What Shapes an Antibody's Fit to a PRC-Barrel Protein

The target is a PRC-barrel domain-containing protein from an uncultured Solirubrobacteraceae bacterium: MSDFFMFNETIGKRVEEKDDLEGYEVHARDGKVGTVMDVCDRPGESFIVVDTGRWLLSKKVVLPAGVLERVDHDADRIYVDRSRDEIKGAPAFDESFYRKPEYHEELKRHYTEA

The starting binder is an antibody Fv: VH: DVQLQESGPSLVKPSQTLSLTCSVTGDFDPDDAWSWIRKFPGNRLEYMGYVQSDGSTNYNPSLKSRISITRDTSKNQYYLDLNSVTTEDTATYYCANDYLEYWGQGTLVTVSA VL: DIVLTQSPATLSVTPGNSVSLSCRASQSVLKILHWYQQKSHESPRLLIKYASVRHSGIPSRFSGSGSGTDFTLSINSVETEDFGMYFCQQSSDLIYTFGGGTKLEIK

In silico complex, binder last:
């Protein structure tokens, strides 16, 4: 189990206040990333999948629970504490691999190595 | 809020170029991509393509090299050119934002001799 | 291209009854499937985004479900203002595609 794939207590409560965060806009520190298309909320396996639109050629990205900074239910927004460049440089999304532990460990290394 | 409005001729002769303008106003993200969609008689919708903020484009392969989508960021205008039209290009043309949440009112273009 | 097949092509209903509209994708679009309503002489109106999320201002009688290749739009207690065309649309690929539509008409 990885703490990086667990919502902290504050974020976890915000996530539990709604049945679904799909459709929320996702904002990095320096701009919009995309729109939430799926939420996995299991201890040690919590993450969101984001549709990036044209920004990353209609690619999807996985954002581990540990990068979520704030959830705003009034604006239907999620803020993450990373830049767009950091997200663009993350290990690429793959439809057959994105749930695999090996991929999650790659994401953890990417987002936790300063 | 975002408002989109299509403008251009309503009648075009076969073999000519169909040229339309989309004007965007309101509170929009300047990094958005902008799309053109058309609706044929008989209610079939076809996504034509889009232009991104950096000017890059992607087009429906069904339109091959006949289509060009361009932009003028200083005017917040986005342009559709469709070359060598035939009567099969008769449709209502819409512009929309990247997520197809905001659509223009649509403009009917008839291709007829 | 990802082909979206809608069924039925036409659905006749008495107001007050409930209906379900089907959309099938030729390959998985995960949850990146949206539903639109279009009435005569109007632009398409976004109803449901990401398979199940109602767009702002859409009445609660509209709901969506599905993932992967099979999707359903449900309308509980159809009202007279609901008659018109319904389209599904995917944005999982760079070139979006639409279903052929379902016409909802009064019985």
């Amino acid at each position: 189990m990885s703490d990086f794939f667990m919502f902290n207590e504050t974020i976890g409560k915000r996530v539990e206040e709604k049945d679904d965060l799909e459709g929320y806009e996702v904002h990095a520190r320096d701009g919009k990333v995309g729109t939430v298309m799926d939420v996995c909320d299991r201890p040690g396996e919590s993450f969101i999948v984001v549709d990036t639109g044209r920004w990353l050629l209609s690619k999807k990205v996985v954002l581990p629970a540990g990068v979520l900074e704030r959830v705003d239910h009034d604006a239907d927004r999620i803020y993450v504490d990373r830049s767009r460049d950091e997200i663009k440089g993350a290990p690429a999304f793959d439809e057959s691999f994105y749930r695999k532990p090996e991929y999650h460990e790659e994401l953890k290394r990417h987002y936790t190595e300063a | 809020d975002v408002q989109l409005q299509e403008s251009g001729p309503s009648l075009v002769k076969p073999s000519q170029t169909l040229s339309l303008t989309c004007s965007v106003t309101g509170d929009f993200d300047p990094d958005d991509a902008w799309s053109w969609i058309r609706k044929f008689p008989g209610n079939r919708l076809e996504y034509m393509g889009y232009v991104q903020s950096d000017g890059s484009t992607n087009y429906n392969p069904s339109l091959k090299s006949r289509i060009s989508i361009t932009r003028d960021t200083s005017k917040n205008q986005y342009y559709l050119d469709l070359n060598s039209v035939t009567t099969e290009d008769t449709a209502t043309y819409y512009c929309a934002n990247d997520y197809l949440e905001y659509w223009g009112q649509g403009t009917l273009v008839t291709v007829s001799a | 291209d990802i082909v979206l097949t809608q069924s039925p092509a036409t659905l006749s209903v008495t107001p007050g009854n409930s209906v379900s509209l089907s959309c099938r994708a030729s390959q998985s679009v995960l949850k990146i499937l949206h539903w639109y309503q279009q009435k005569s002489h109007e632009s398409p109106r976004l109803l449901i985004k990401y398979a199940s999320v109602r767009h702002s201002g859409i009445p609660s009688r509209f709901s969506g479900s599905g993932s992967g290749t099979d999707f359903t739009l449900s309308i509980n207690s159809v009202e007279t203002e609901d008659f018109g065309m319904y389209f599904c649309q995917q944005s999982s690929d760079l070139i979006y595609t639409f279903g052929g539509g379902t016409k909802l008409e009064i019985k």

The site spans target strands around Thr35, Met37 and Asp51, the loop from Thr52 to Lys59, and nearby residues including Glu22 and Glu95. Numbering runs sequentially along each chain rather than following an antibody scheme. All structures and binding effects here are computed, and none is an experimental measurement. Each variant is compared with the baseline, the best design so far.

Does heavy-chain Q52N, in CDR-H2, raise binding? It does, by a large predicted margin. The starting design has no reliable pose, whereas this variant settles with Asn52 hydrogen-bonded to the backbone of target Arg54. The shorter side chain may hold its amide at a more suitable distance. This becomes the baseline.

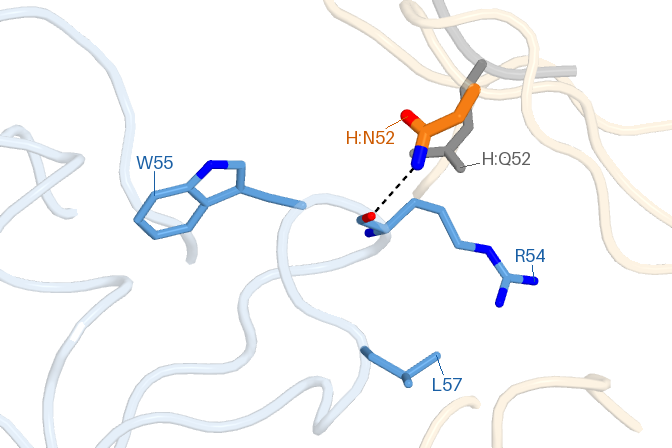
Heavy-chain Q52N near target Arg54, Trp55 and Leu57, with the old side chain gray, the new one orange and target residues blue. Each close-up shows one of several predicted models, with close polar atoms joined by dashes; the text counts only contacts that most of the models share.

What do light-chain S28L and I32W in CDR-L1, with Y50K in CDR-L2, do to binding? They weaken predicted binding sharply. In the baseline, Ser28 grazes target Glu95, Ile32 rests against target Met37 and Lys60, and Tyr50 lies on target Thr35, Met37 and Asp51, hydrogen-bonding to the last. The variant has no dependable pose. Added bulk or the lost ring could be responsible, but the substitutions cannot be separated.

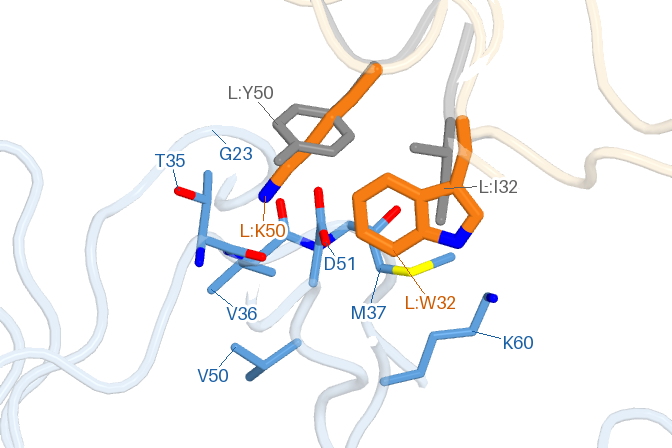
Light-chain Y50K and I32W, laid onto the baseline's pose, near target Thr35, Met37, Asp51 and Lys60.

How do heavy-chain Y50F and light-chain S91T and S92T affect recognition of the target? Predicted recognition suffers badly, and again no clear pose emerges. Before the change, heavy-chain Tyr50 packs against target Arg54, while the two CDR-L3 serines hydrogen-bond through their backbones to target Lys59 and Lys60. Branched threonines might disturb that loop, though the missing tyrosine hydroxyl could also matter.

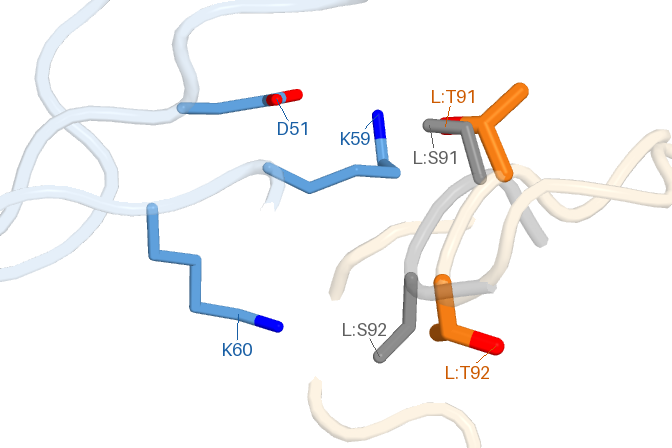
Light-chain S91T and S92T near target Asp51, Lys59 and Lys60.

How does light-chain Y96D, in CDR-L3, alter recognition? Modelled recognition improves greatly. Tyr96 simply leans on target Arg54, but aspartate answers its positive charge with a salt bridge. Heavy-chain Tyr47 and Asp98 also gain contacts with that arginine, suggesting that both chains now close around it. The baseline takes up Asp96.

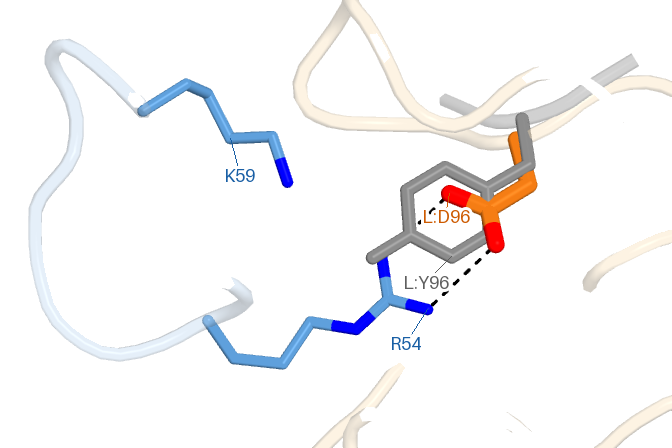
Light-chain Y96D beside target Arg54 and Lys59.

Does the antibody bind better with light-chain S52K, in CDR-L2? Yes, it is predicted to bind better. Serine hardly reaches target Glu22, while the long, positive lysine forms a salt bridge with it. Light-chain Lys31 also trades packing on Glu22 for a salt bridge with target Asp38, so this acidic patch appears to suit both lysines. Lys52 is carried forward.

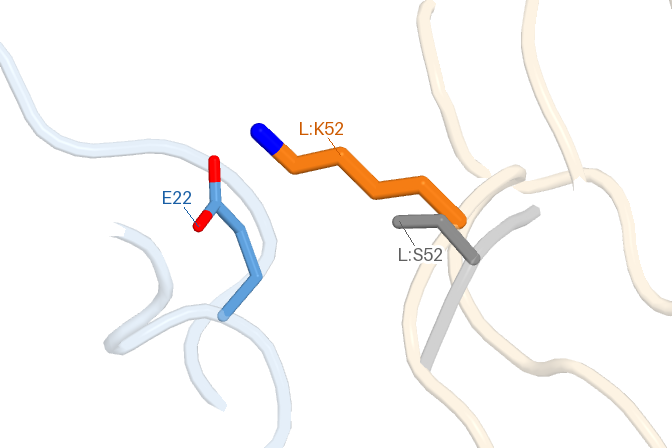
Light-chain S52K beside target Glu22.

Is binding preserved with heavy-chain N52R and Y99R plus light-chain S91A? No, it is predicted to fall steeply. Positions 52 and 91 keep their hydrogen bonds to the target. In CDR-H3, Tyr99 hydrogen-bonds to the backbone of target Asp51 and Gly53 and packs on Gly53. Arginine adds a salt bridge to Asp51, but loses Gly53 and approaches the like-charged target Lys32. That trade may hurt, although no substitution is isolated. The baseline stays.

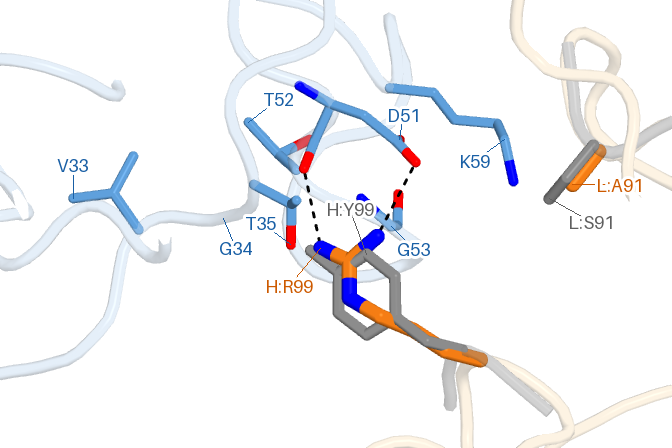
Heavy-chain Y99R and light-chain S91A near target Asp51, Gly53 and Lys59.

Do heavy-chain A33M and Y99N, with light-chain L30I, raise binding? They don't; they lower it greatly in the prediction. Met33 extends alanine's contact with target Arg54 to Trp55, but Asn99 finds no lasting partner, and Ile30 keeps target Met37 and Glu95 while losing Lys60. Heavy-chain Asn52 and Asp98 also lose their hydrogen bonds to the Arg54 backbone. Together, the substitutions seem to loosen the hold on that loop.

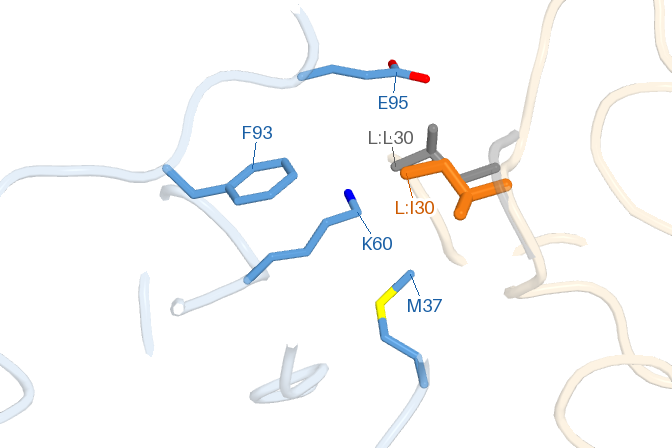
Light-chain L30I near target Met37, Lys60, Phe93 and Glu95.

What does light-chain Y50W do to binding? It weakens predicted binding. Like tyrosine, tryptophan covers target Thr35, Met37 and Asp51 and hydrogen-bonds to Asp51, so the local contacts don't explain the decline. Farther off, light-chain Leu94 loses its backbone hydrogen bond to target Arg54, perhaps because the larger ring shifts the fit. Tyr50 remains.

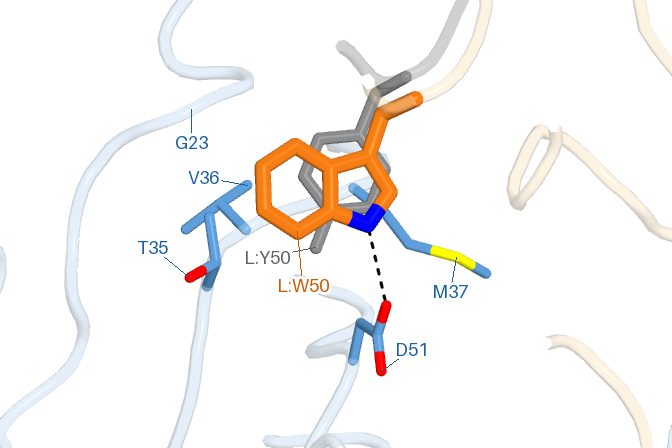
Light-chain Y50W against target Thr35, Met37 and Asp51.

What effect does light-chain L30R, in CDR-L1, have on recognition? Predicted recognition suffers greatly. Leucine packs against target Met37, Lys60 and Glu95. Arginine gains salt bridges to target Asp38 and Glu95 and a hydrogen bond to target Tyr98, but gives up Lys60 and comes near target Arg99. Light-chain Lys31 loses its own bridge to Asp38, and heavy-chain Asp98 loses a hydrogen bond to target Arg54. Repulsion and displaced contacts probably outweigh the gains.

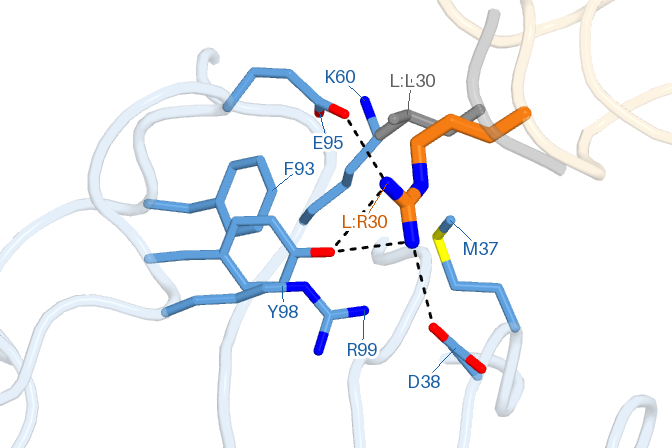
Light-chain L30R among target Met37, Asp38, Glu95, Tyr98 and Arg99.

How does heavy-chain Y99T alter recognition? Modelled recognition worsens. Threonine only brushes target Lys32, giving up tyrosine's hydrogen bonds to target Asp51 and Gly53. Neighbouring heavy-chain Asp98 loses contacts with target Gly53 and Arg54 too. A hydroxyl apparently needs the ring's reach to be useful here.

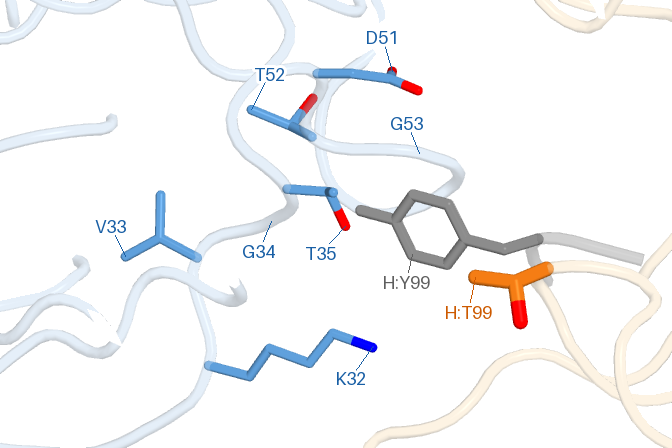
Heavy-chain Y99T near target Lys32, Asp51 and Gly53.

Does the antibody bind better with heavy-chain A33E, in CDR-H1? No, it is predicted to bind far worse. Glutamate packs against target Arg54 as alanine does, but forms no salt bridge, and heavy-chain Asn52 loses its hydrogen bond to the Arg54 backbone. The variant containing Met33 loses that bond too, which suggests little room at this position. Ala33 stays.

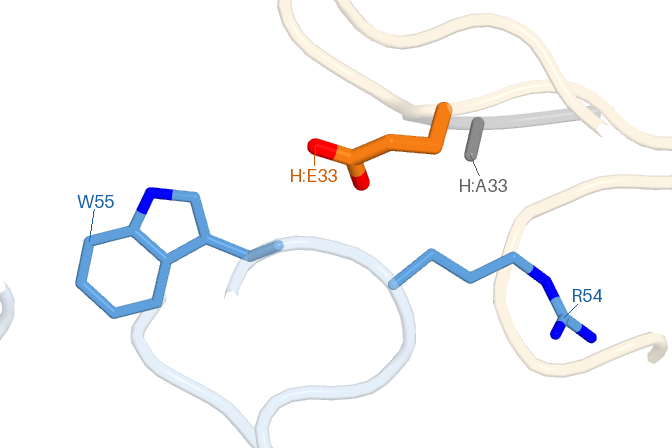
Heavy-chain A33E beside target Arg54 and Trp55.

Is binding preserved with heavy-chain F28P and L100V plus light-chain I32S? It is preserved and improved, according to the prediction. Neither heavy-chain position, in CDR-H1 and CDR-H3, holds a steady target contact before or after. Ser32 only skims target Met37 and Lys60, where isoleucine packs, and light-chain Leu30 loses Met37. The contacts don't explain the gain, and no single substitution can claim it. All three join the baseline.

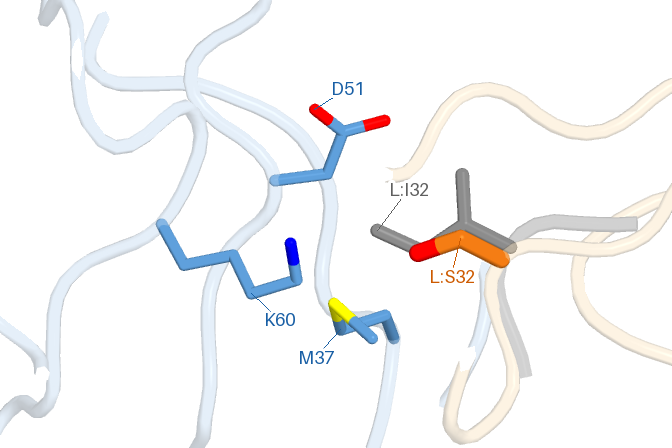
Light-chain I32S near target Met37, Asp51 and Lys60.

Does heavy-chain Y99S raise binding? It doesn't; it lowers predicted binding. In this baseline, Tyr99 hydrogen-bonds to the backbone of target Asp51, Thr52 and Gly53 and packs against Asp51 and Gly53. Serine keeps no steady contact. Like threonine, it is probably too short to cross the gap.

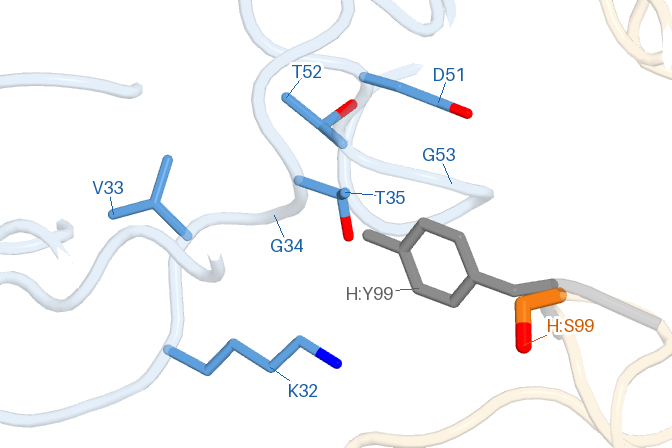
Heavy-chain Y99S near target Asp51, Thr52 and Gly53.

What does light-chain L94F, in CDR-L3, do to binding? It weakens computed binding. The backbone hydrogen bond to target Arg54 survives, but leucine's packing against target Leu57 and Lys59 disappears. Light-chain Asp96 gains a salt bridge to Lys59, while heavy-chain Asp98 and Tyr99 each lose a hydrogen bond to the target loop. The flat ring seems to fit less well than branched leucine.

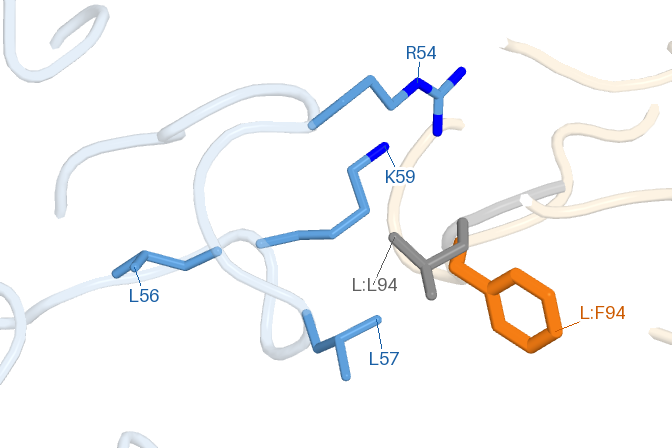
Light-chain L94F near target Arg54, Leu57 and Lys59.

How do heavy-chain S35R and light-chain Y50L and D96E affect recognition? Predicted recognition suffers severely. Ser35 scarcely meets target Arg54, whereas Arg35 puts a like charge beside it. Leu50 keeps tyrosine's packing but cannot hydrogen-bond to target Asp51, and Glu96 retains the salt bridge to Arg54. Heavy-chain Tyr47, Asn52 and Asp98 each lose a contact with Arg54. Repulsion is a plausible cause, though it is not tested alone.

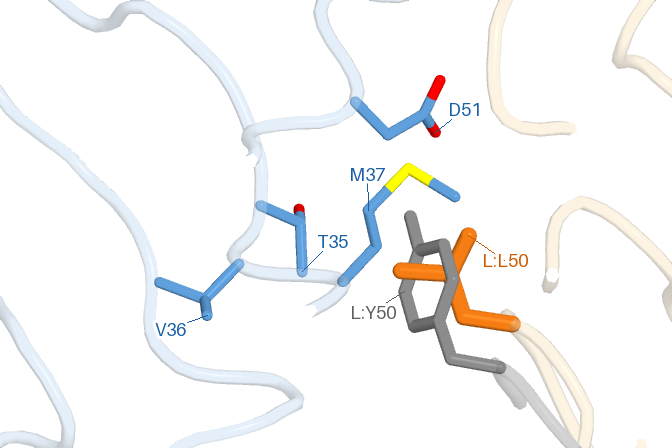
Light-chain Y50L against target Thr35, Met37 and Asp51.

The best design overall carries heavy-chain F28P, Q52N and L100V and light-chain I32S, S52K and Y96D. It has a confidently modelled interface and is predicted to bind far better than the start.

Its sequence is: VH: DVQLQESGPSLVKPSQTLSLTCSVTGDPDPDDAWSWIRKFPGNRLEYMGYVNSDGSTNYNPSLKSRISITRDTSKNQYYLDLNSVTTEDTATYYCANDYVEYWGQGTLVTVSA VL: DIVLTQSPATLSVTPGNSVSLSCRASQSVLKSLHWYQQKSHESPRLLIKYAKVRHSGIPSRFSGSGSGTDFTLSINSVETEDFGMYFCQQSSDLIDTFGGGTKLEIK

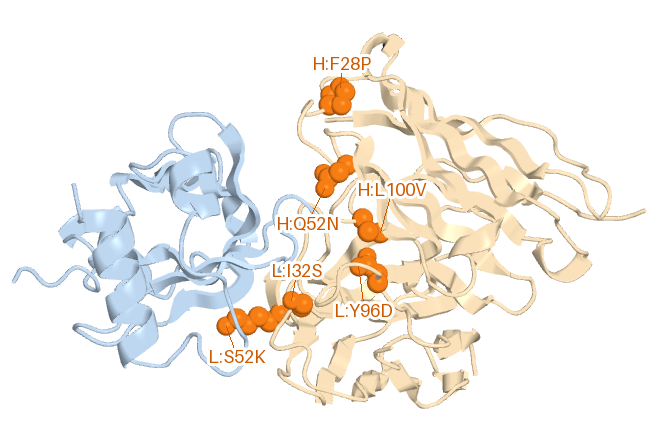
The final complex, with the target pale blue, the binder pale orange and side chains that differ from the start as orange spheres.

The predictions favor a binder built around target Arg54. Light-chain Asp96 and heavy-chain Asp98 supply negative charge, heavy-chain Tyr47 and Tyr50 pack against it, and heavy-chain Asn52 hydrogen-bonds to its backbone. Heavy-chain position 99 does best with tyrosine, which reaches the target backbone from Asp51 to Gly53.

On the light chain, the models favor lysines at 31 and 52 for target Asp20, Glu22 and Asp38, tyrosine at 50 for target Thr35, Met37 and Asp51, and leucines at 30 and 94 for packing. Light-chain residues 91 to 93 add backbone hydrogen bonds to target Lys59 and Lys60.

The predictions argue against short side chains at heavy-chain 99, extra bulk at heavy-chain 33 or light-chain 50 and 94, and probably arginines near the target's own positive charges. A new salt bridge appears to help most when it leaves the hold on the Arg54 loop intact.